Q: A tyrosine stands on a helix of the target, flanked by lysines and phenylalanines. What protein is this, and what faces it?

A: It is riboflavin synthase from Candidatus Sysuiplasma superficiale, and the binder is a nanobody. None of these binders has been made or assayed, so all structures and outcomes are predictions.

Q: Here are the starting sequences, each numbered straight through rather than by an antibody scheme.

Target: MFTGIVEGTATVRSVERRSGSIRLSVGFGKGRIASIGDSIALNGVCLTAVNCRPGMVSFDVVPETLRRTNLGELKKGDAVNFERSMKSSDLIGGHIVAGHIDGTGRIVSVGRDGGSVRMVISVPPEIGEMISDKGFVAVDGASLTPAEVSRSGFTIYLIPQTLERTVFKERRKGDLVNIEVDIFAKYVKKFVEGRLKGR

Nanobody: QVQLVESGGGLVQAGGSLRLSCAASGYTGRIVYMGWFRQAPGKEREGVAAMLTLFRVNLYADSVKGRFTISRDKGKNTVYLQMDSLKPEDTATYYCAADFLDGGRFDTDHWGQGTQVTVSS

Co-folded model of the target and the binder:
């Protein structure tokens, strides 16, 4: 479980291919520590640490995750947002983020708004239906308040602190971003709609 | 293999009570959603009550609010629906549904076989 409060960026150190999957190694800088078995979100994707050493953590990424997220596009030198899994005392800030990506969106516009950045993101309609301007959305694992919401997209406004701490300082028009809709909204919708898939 | 088993249905007179149980087994991870849905003959299925355990929130349909209570045993995989002040319009097949979260992956859309509740006037 995560909050969508990105701790910073990590750098891809290697991408080792294995029969459609990869071993992804990322550098976290000095003083950052994880243990084998810890859950870490990379661009909002919950991954399990399988190798740890000072400043570096490795993850095994299965083919389904590579196909459904922007992790499939990572190359050595790329930056990723990271967040370590919550502890019971950490439920402050953002919103509840599972680390399970609902799909990808695409940045269709980037503009300046004073010291801030305005970014328009397109999404598939089935994802856009679950986004509300009265709630949260996780974009590359960052908890954000969407604006100008429609079935096909939404706008985010990125303040300087968010830009500094996240990959958004480097995101451009055409870039693919991971989207997780608010879990609370998903379950309220499921209850109201009475879904019986599989029966 | 995940299994959801409902029990506690039956025939009851209007104004009576029943307690439904749903026992979950064969899953990994933890329960994040567990709820009750019902379908009466000739009607669409509707949500009755749900427990959103991640948020510690219970949801109820307006038609049952104040009469039905969803609860669970701590440390057990059983969710209950206490149904009080039953009305003939509560007659339906009641289904349990659950979602699980394991290692950041959702395992969704699990359903029980249903249990019949019949409320006579």
């Amino acid at each position: 479980m995560f909050t969508g409060i990105v701790e910073g960026t990590a750098t891809v150190r290697s991408v080792e291919r294995r029969s459609g999957s990869i071993r992804l190694s990322v550098g976290f800088g000095k003083g950052r520590i994880a243990s084998i078995g810890d859950s870490i979100a990379l661009n909002g994707v919950c991954l399990t640490a399988v190798n740890c050493r000072p400043g570096m953590v490795s993850f095994d990424v299965v083919p389904e995750t590579l196909r459904r997220t922007n992790l499939g596009e990572l190359k050595k030198g790329d930056a990723v947002n990271f967040e370590r899994s919550m502890k019971s005392s950490d439920l402050i800030g953002g919103h509840i983020v599972a680390g399970h990506i609902d799909g990808t969106g695409r940045i269709v516009s980037v503009g300046r708004d004073g010291g801030s950045v305005r970014m328009v993101i397109s999404v598939p309609p089935e994802i856009g239906e679950m986004i509300s301007d009265k709630g949260f959305v996780a974009v590359d694992g960052a908890s954000l308040t969407p604006a100008e919401v429609s079935r096909s997209g939404f706008t985010i406004y990125l303040i300087p602190q968010t830009l500094e701490r996240t990959v958004f300082k480097e995101r451009r028009k055409g870039d693919l971003v991971n989207i997780e809709v608010d879990i609370f909204a998903k379950y309220v919708k499921k209850f109201v709609e009475g879904r019986l898939k599989g029966r | 293999q995940v299994q959801l088993v409902e029990s506690g249905g039956g025939l009851v007179q209007a104004g009576g009570s029943l307690r439904l149980s749903c026992a979950a087994s064969g899953y990994t991870g933890r329960i994040v959603y567990m709820g009750w849905f019902r379908q009466a003959p000739g009607k669409e299925r509707e949500g009755v009550a749900a427990m959103l355990t991640l948020f510690r929130v219970n949801l109820y349909a307006d038609s049952v609010k104040g009469r039905f209570t969803i609860s669970r045993d701590k440390g057990k995989n059983t969710v209950y629906l206490q149904m009080d002040s039953l009305k003939p319009e509560d007659t339906a097949t009641y289904y349990c549904a659950a979602d699980f979260l394991d290692g950041g992956r959702f395992d969704t859309d699990h359903w029980g076989q249903g249990t019949q509740v019949t409320v006579s006037s």

How do they meet?

A: The tyrosine is target Tyr187, whose helix also carries Ile183, Phe184, Lys190 and Phe191. The binder's CDR2 lies against the hydrophobic residues there, while CDR3 reaches Lys190 and a loop containing target His100. Each mutant is built on and compared with the incumbent, the best design so far.

Q: How does F55S/L59I/D99Y/G104L fare?

A: It ranks far lower, and no reliable pose emerges. Binder Phe55 in CDR2 rests on target Ile96, Ile183 and Phe184, a greasy patch that serine would hardly cover. Tyrosine also cannot replace binder Asp99's salt bridge to target Lys190. Either loss could matter.

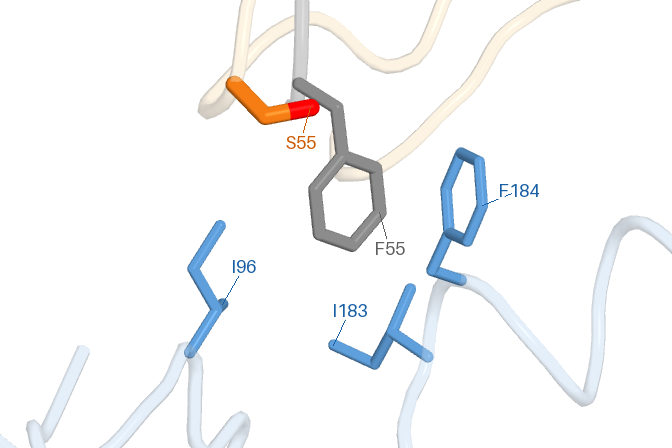
F55S beside target Ile96, Ile183 and Phe184, with the old side chain gray, the new one orange and target residues blue. Here and below, any dashes link polar atoms that lie close in one sampled model; only those that persist from model to model count as bonds in the text.

Q: What about L54I/L59T in CDR2?

A: This mutant is far inferior by the score, with an uncertain placement. In the incumbent, binder Leu54 touches target Met1, and binder Leu59 meets target Val188 and Phe191. A smaller, polar threonine may suit that hydrophobic pair poorly.

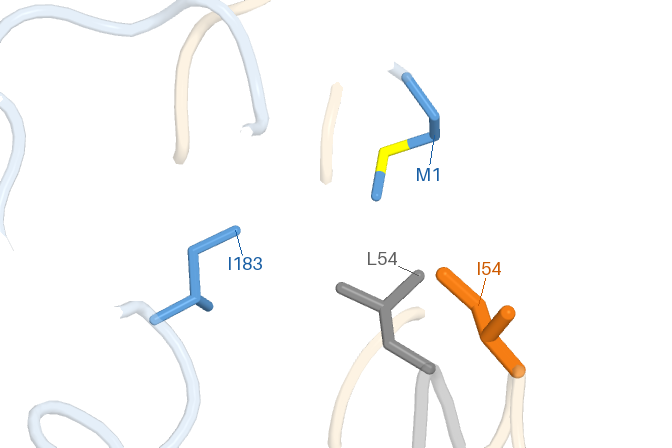
L54I overlaid on the earlier pose, near target Met1 and Ile183.

Q: And F55L/L59F/D99I/G103A?

A: It ranks much lower, without a trustworthy pose. Binder positions 55 and 59 stay hydrophobic but change shape. Isoleucine at 99 forfeits both the salt bridge and a hydrogen bond to target Tyr187, a plausible cost.

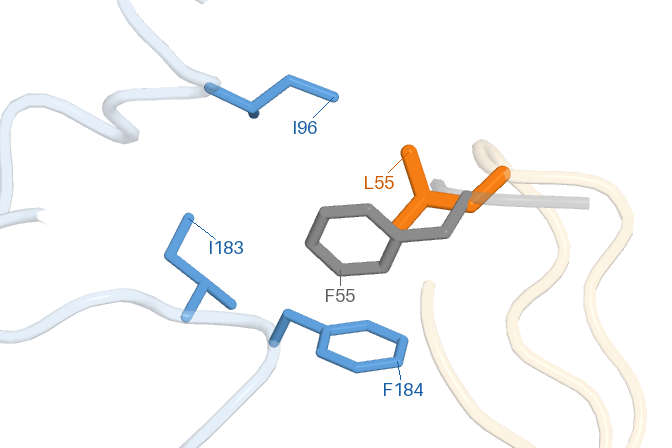
F55L on the earlier pose, with target Ile96, Ile183 and Phe184.

Q: What does L54I/L101E/R105V/F106V do?

A: It is far superior by the score and becomes the incumbent. The pose shifts. Binder Phe106 in CDR3 lay against target Ala98, His100 and Ile183; Val106 keeps His100 and uses its backbone to hydrogen-bond with target Arg68 and the backbone of Ile101. Binder Val105 nestles against target Thr65 and Arg68, where its arginine predecessor only grazed Glu64 and His100. Binder Glu101 settles on His100, and Ile54 stays with Met1.

Unchanged binder residues gain hydrogen bonds too: Arg30 to target His100, and the backbones of Gly103 and Gly104 to target Thr65 and Ile101 respectively. Smaller side chains may let CDR3 come close enough to pair its backbone, though the credit belongs to the whole set.

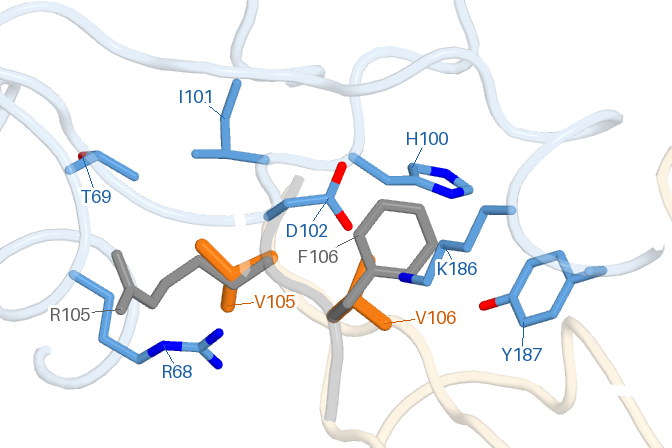
F106V and R105V near target Arg68, His100 and Ile101, with the old binder laid onto the new pose.

Q: How does F55W/L59I/G104R/D109Q compare?

A: It ranks far below the incumbent, and its pose is unresolved. Arginine might crowd the spot where binder Gly104 pairs with target Ile101, and glutamine removes the charge of binder Asp109, a partner of target Lys190. Tryptophan may also be too bulky at 55.

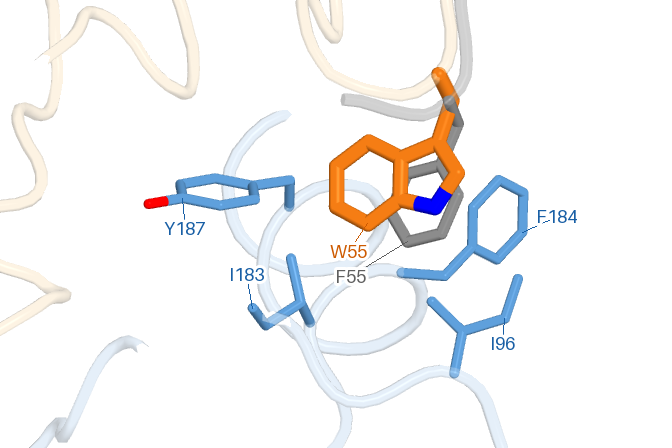
F55W overlaid on the earlier pose, beside target Ile96, Ile183, Phe184 and Tyr187.

Q: What follows from R30L/D99L?

A: The mutant is much inferior by the score and has no dependable pose. Leucine can reproduce neither binder Arg30's hydrogen bond from CDR1 to target His100 nor Asp99's polar links to target Tyr187 and Lys190.

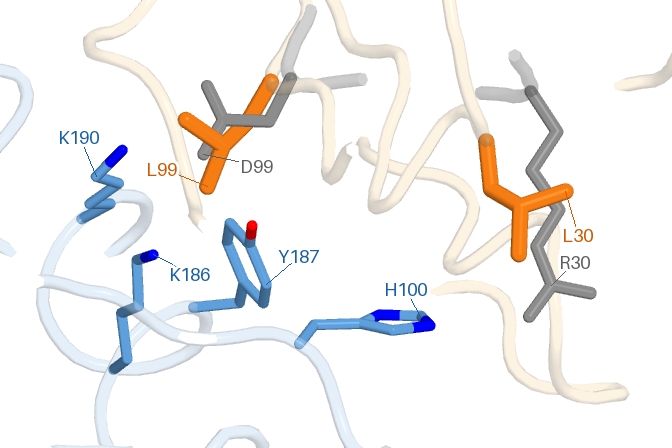
D99L and R30L on the earlier pose, with target His100, Tyr187 and Lys190.

Q: And F55N/V106W?

A: It ranks far lower. Binder Asn55 only brushes target Phe184, leaving the hydrophobic patch mostly uncovered. Trp106 lies on target Ala98, His100, Ile183 and Tyr187, much like the original phenylalanine, and the pose shifts. Val106's backbone bonds disappear, as does binder Gly103's bond to target Thr65, which suggests that a large ring displaces the loop.

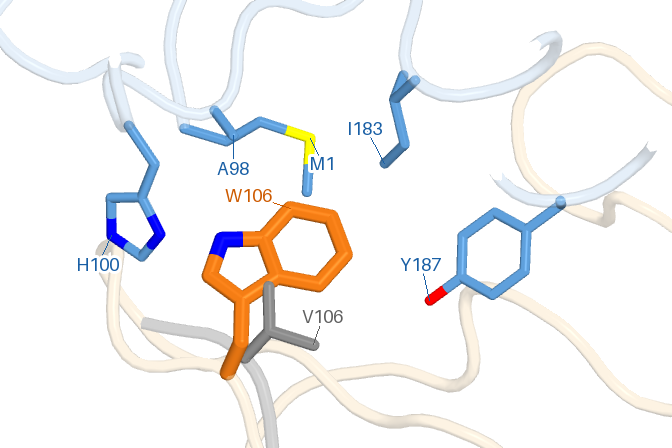
V106W among target Ala98, His100, Ile183 and Tyr187, with the old binder laid onto the new pose.

Q: Where does R30Q/F55R land?

A: It ranks lower. Binder Gln30 gives up the hydrogen bond and scarcely reaches target His100. Arg55 still lies along target Ile96 and Phe184 but loses Ile183; a flexible, charged chain is probably a poor substitute for a ring here.

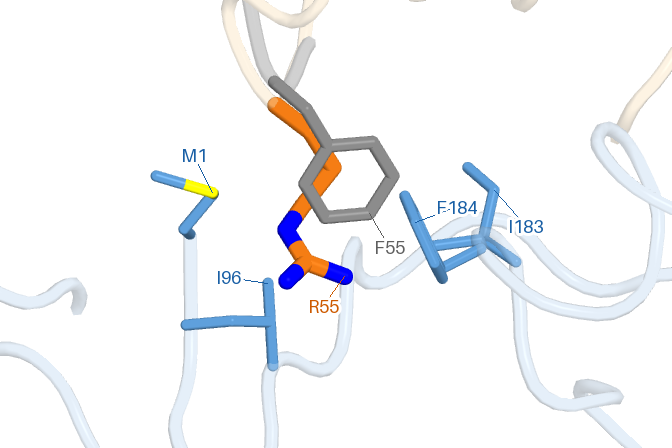
F55R with target Met1, Ile96, Ile183 and Phe184.

Q: What about V105E/V106I in CDR3?

A: By the score it is far inferior, with no credible placement. Binder Val105 offers a compact nonpolar surface to target Thr65 and Arg68. Glutamate might seem a match for that arginine, but target Glu64 is also nearby and could repel it. Isoleucine adds a little bulk at 106.

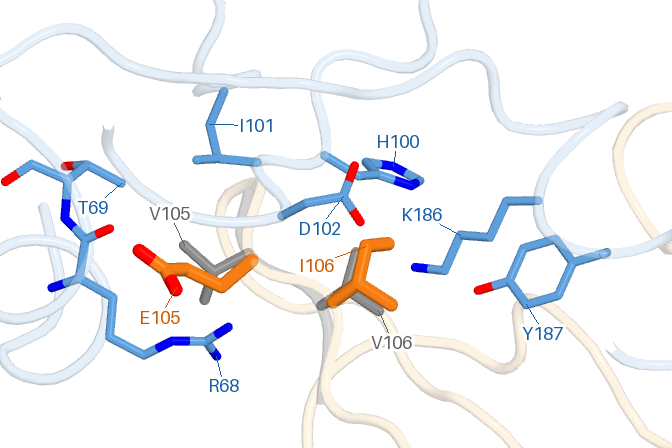
V106I and V105E on the earlier pose, near target Arg68, His100 and Ile101.

Q: How does I54L/E101L/V105R/V106I do?

A: It ranks much lower, and the pose is again in doubt. This is the starting binder except for isoleucine at 106, so shrinking that phenylalanine to isoleucine is not enough by itself. The restored Arg105 may sit badly beside target Arg68.

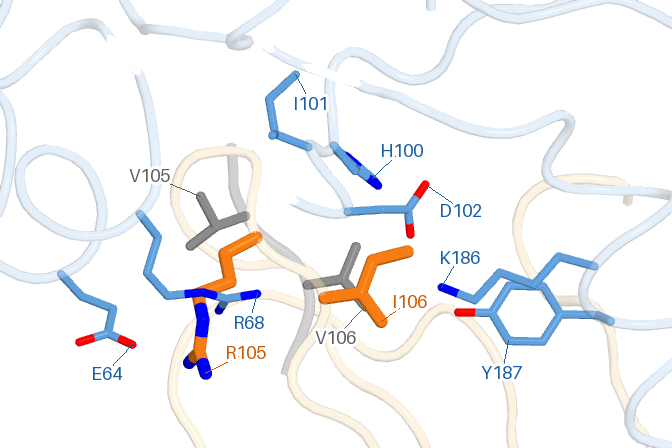
V106I and V105R on the earlier pose, near target Glu64, Arg68 and Ile101.

Q: And R30S/I54L/E101L/T108S?

A: This one is inferior by the score. Binder Ser30 lets go of target His100, while Leu101 touches it as the glutamate did. Leu54 adds target Ala98 and Ile183 to its Met1 contact, and position 108 stays marginal. These contacts do not single out a cause.

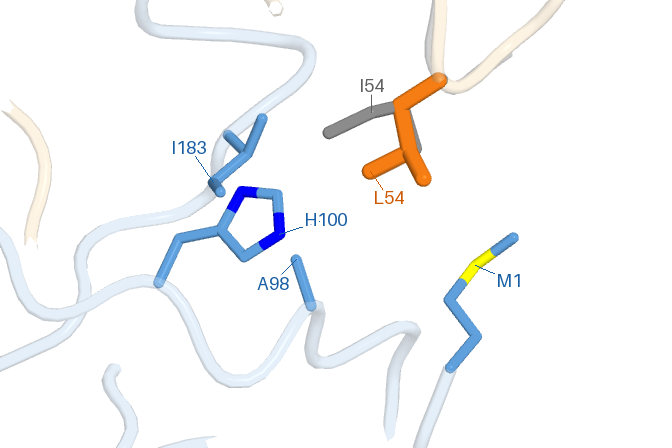
I54L with target Met1, Ala98, His100 and Ile183.

Q: What happens with R30S/R56G?

A: It ranks higher and takes over as incumbent. Binder Arg30's hydrogen bond to target His100 goes, and neither arginine nor glycine at 56 in CDR2 holds a lasting contact. The contacts leave the gain unexplained, but that bond appears dispensable, which points to D99L as the likelier problem in R30L/D99L.

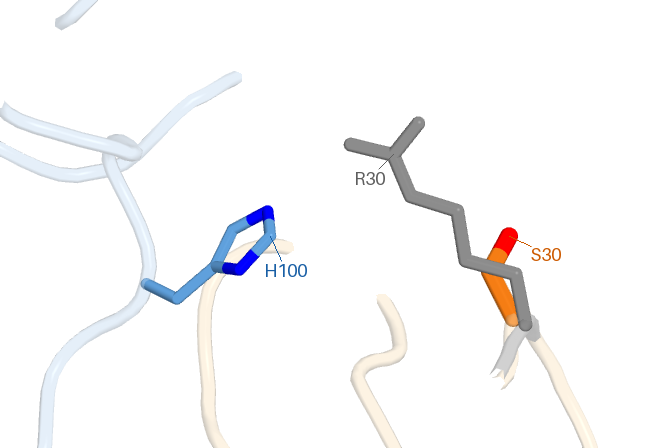
R30S beside target His100.

Q: How about Y33H/L52D?

A: It ranks far lower, with no convincing pose. Binder Tyr33 in CDR1 and Leu52 in CDR2 both press on target Tyr187, and Leu52 also meets Phe184. Burying an aspartate against those rings is probably costly, and histidine offers them less nonpolar surface.

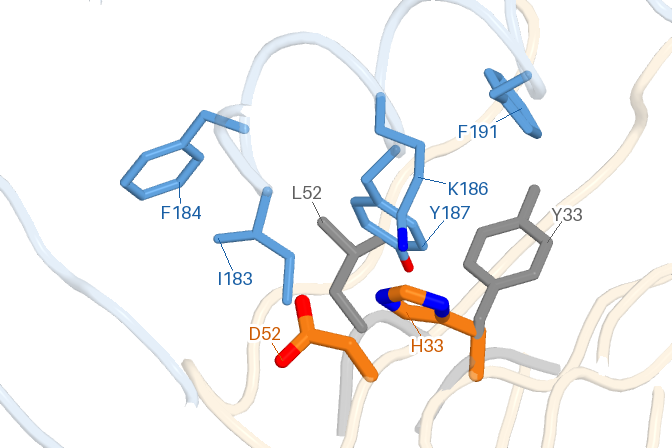
L52D and Y33H near target Phe184, Tyr187 and Phe191.

Q: And I54L/V106I?

A: It is about level by the score, so the incumbent stays. Binder Leu54 trades target Met1 for His100 and Ile183, Ile106 keeps the valine's backbone bonds, and binder Thr108 gains a hydrogen bond to target Lys190. Since isoleucine fits here, the changes at 105 look more suspect in the earlier V106I mutants.

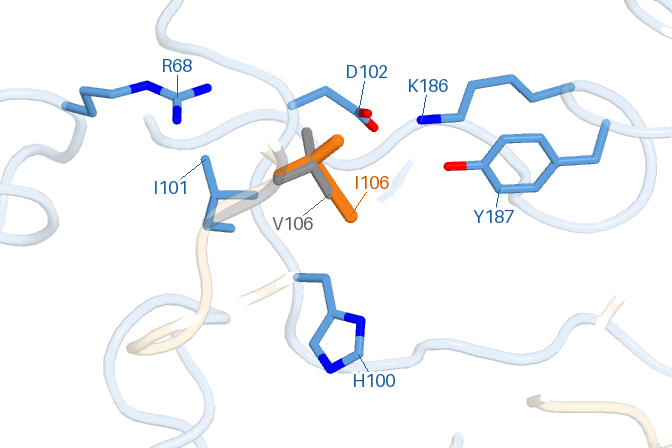
V106I beside target Arg68, His100 and Ile101.

Q: What does M34I/A97Y do?

A: Superior by the score, it becomes the incumbent. Binder Ala97 at the base of CDR3 had no stable contact, whereas tyrosine is long enough to hydrogen-bond to target Lys190, which binder Thr108 also engages. That may explain the gain, though Ile34, out of contact like the methionine before it, could contribute through the fold.

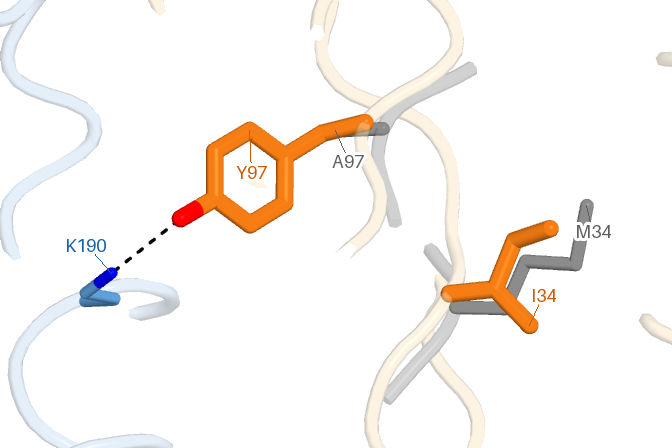
A97Y and M34I, with target Lys190.

Q: How does Y33W/F55N fare?

A: It ranks lower. Binder Trp33 keeps target Tyr187 and adds Phe191, but Asn55 retains only target Ile96, losing Met1, Ile183 and Phe184. Binder Leu52 and Ile54 pick up nearby contacts, apparently too little to make up for the missing ring.

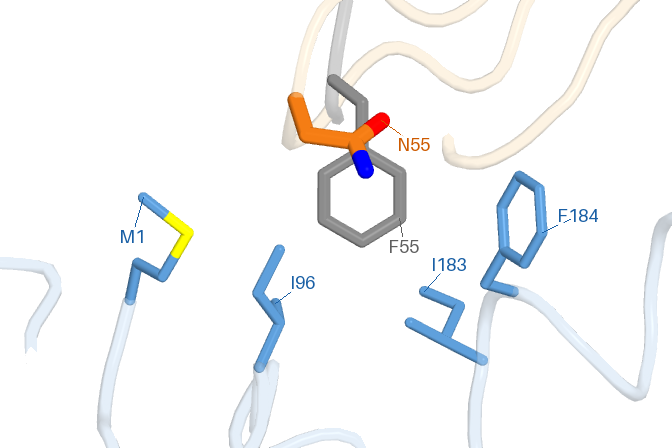
F55N with target Met1, Ile96, Ile183 and Phe184.

Q: What about I54K/F55I/D99E/D107Q?

A: It is far inferior by the score. Binder Lys54 moves from target Met1 to His100, and Ile55 loses Met1 and Ile183. Glu99 preserves the aspartate's bonds, and Gln107 gains one to target Glu64. Yet binder Tyr97, Thr108 and Asp109 all lose their links to target Lys190, perhaps because the longer glutamate repositions it.

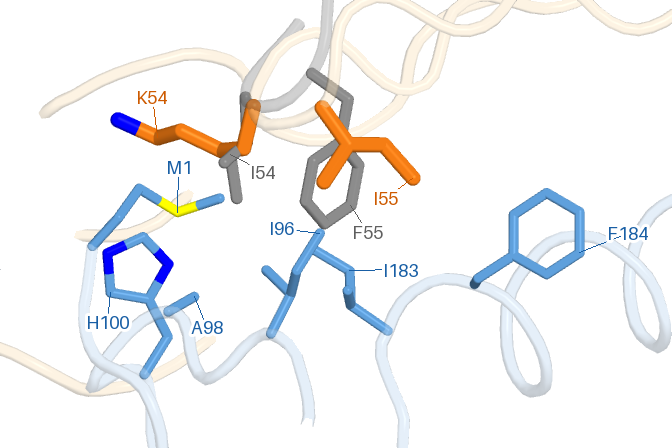
F55I and I54K near target Met1, Ile96, His100, Ile183 and Phe184.

Q: And Y33R/F55I/D107S/D109L?

A: It ranks much lower, and no firm pose is found. The binder gives up the rings at 33 and 55, and leucine cannot keep Asp109's salt bridge. Adding an arginine while removing two acids may also suit the target's lysine-bearing helix poorly.

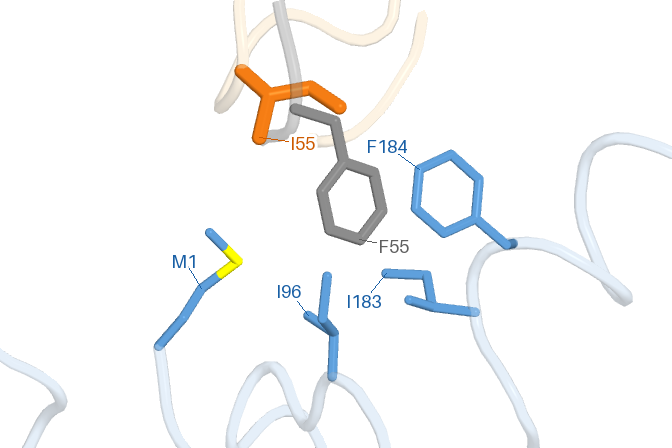
F55I on the earlier pose, with target Met1, Ile96, Ile183 and Phe184.

Q: Which design is best overall?

A: The one combining L54I/L101E/R105V/F106V, R30S/R56G and M34I/A97Y. It ranks far higher than the start, and its interface is predicted with confidence.

Final nanobody: QVQLVESGGGLVQAGGSLRLSCAASGYTGSIVYIGWFRQAPGKEREGVAAMLTIFGVNLYADSVKGRFTISRDKGKNTVYLQMDSLKPEDTATYYCYADFEDGGVVDTDHWGQGTQVTVSS

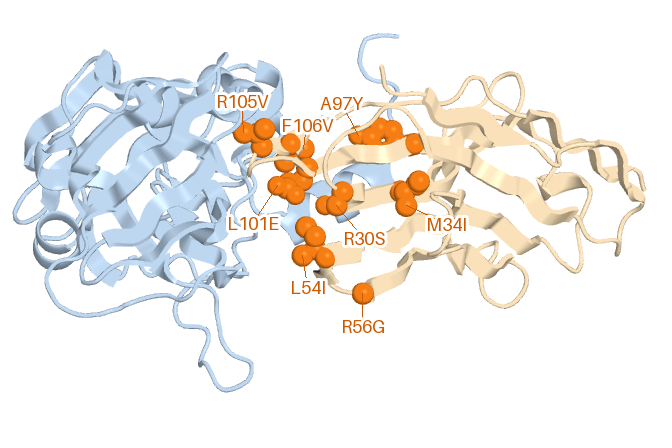
The final complex, target pale blue and binder pale orange, with side chains that differ from the start as orange spheres.

Q: What does this target want from a binder?

A: The predictions favor hydrophobic cover for the target's helix: binder Tyr33 and Leu52 on Tyr187, Phe55 on the patch around Ile96 and Phe184, and framework Phe37 with Leu59 on Phe191. For target Lys190 they favor acids at binder 99 and 109, with hydrogen-bonding partners at 97 and 108. They also favor a compact CDR3, with glycines at 103 and 104, valine at 105 and valine or isoleucine at 106, whose backbone can bond to target Thr65, Arg68 and Ile101.

Changes were always combined, so individual effects are inferred. Still, the predictions weigh against a large ring at 106, a charge at 52 or 105, losing the acids beside Lys190, and replacing Leu59 or Phe55.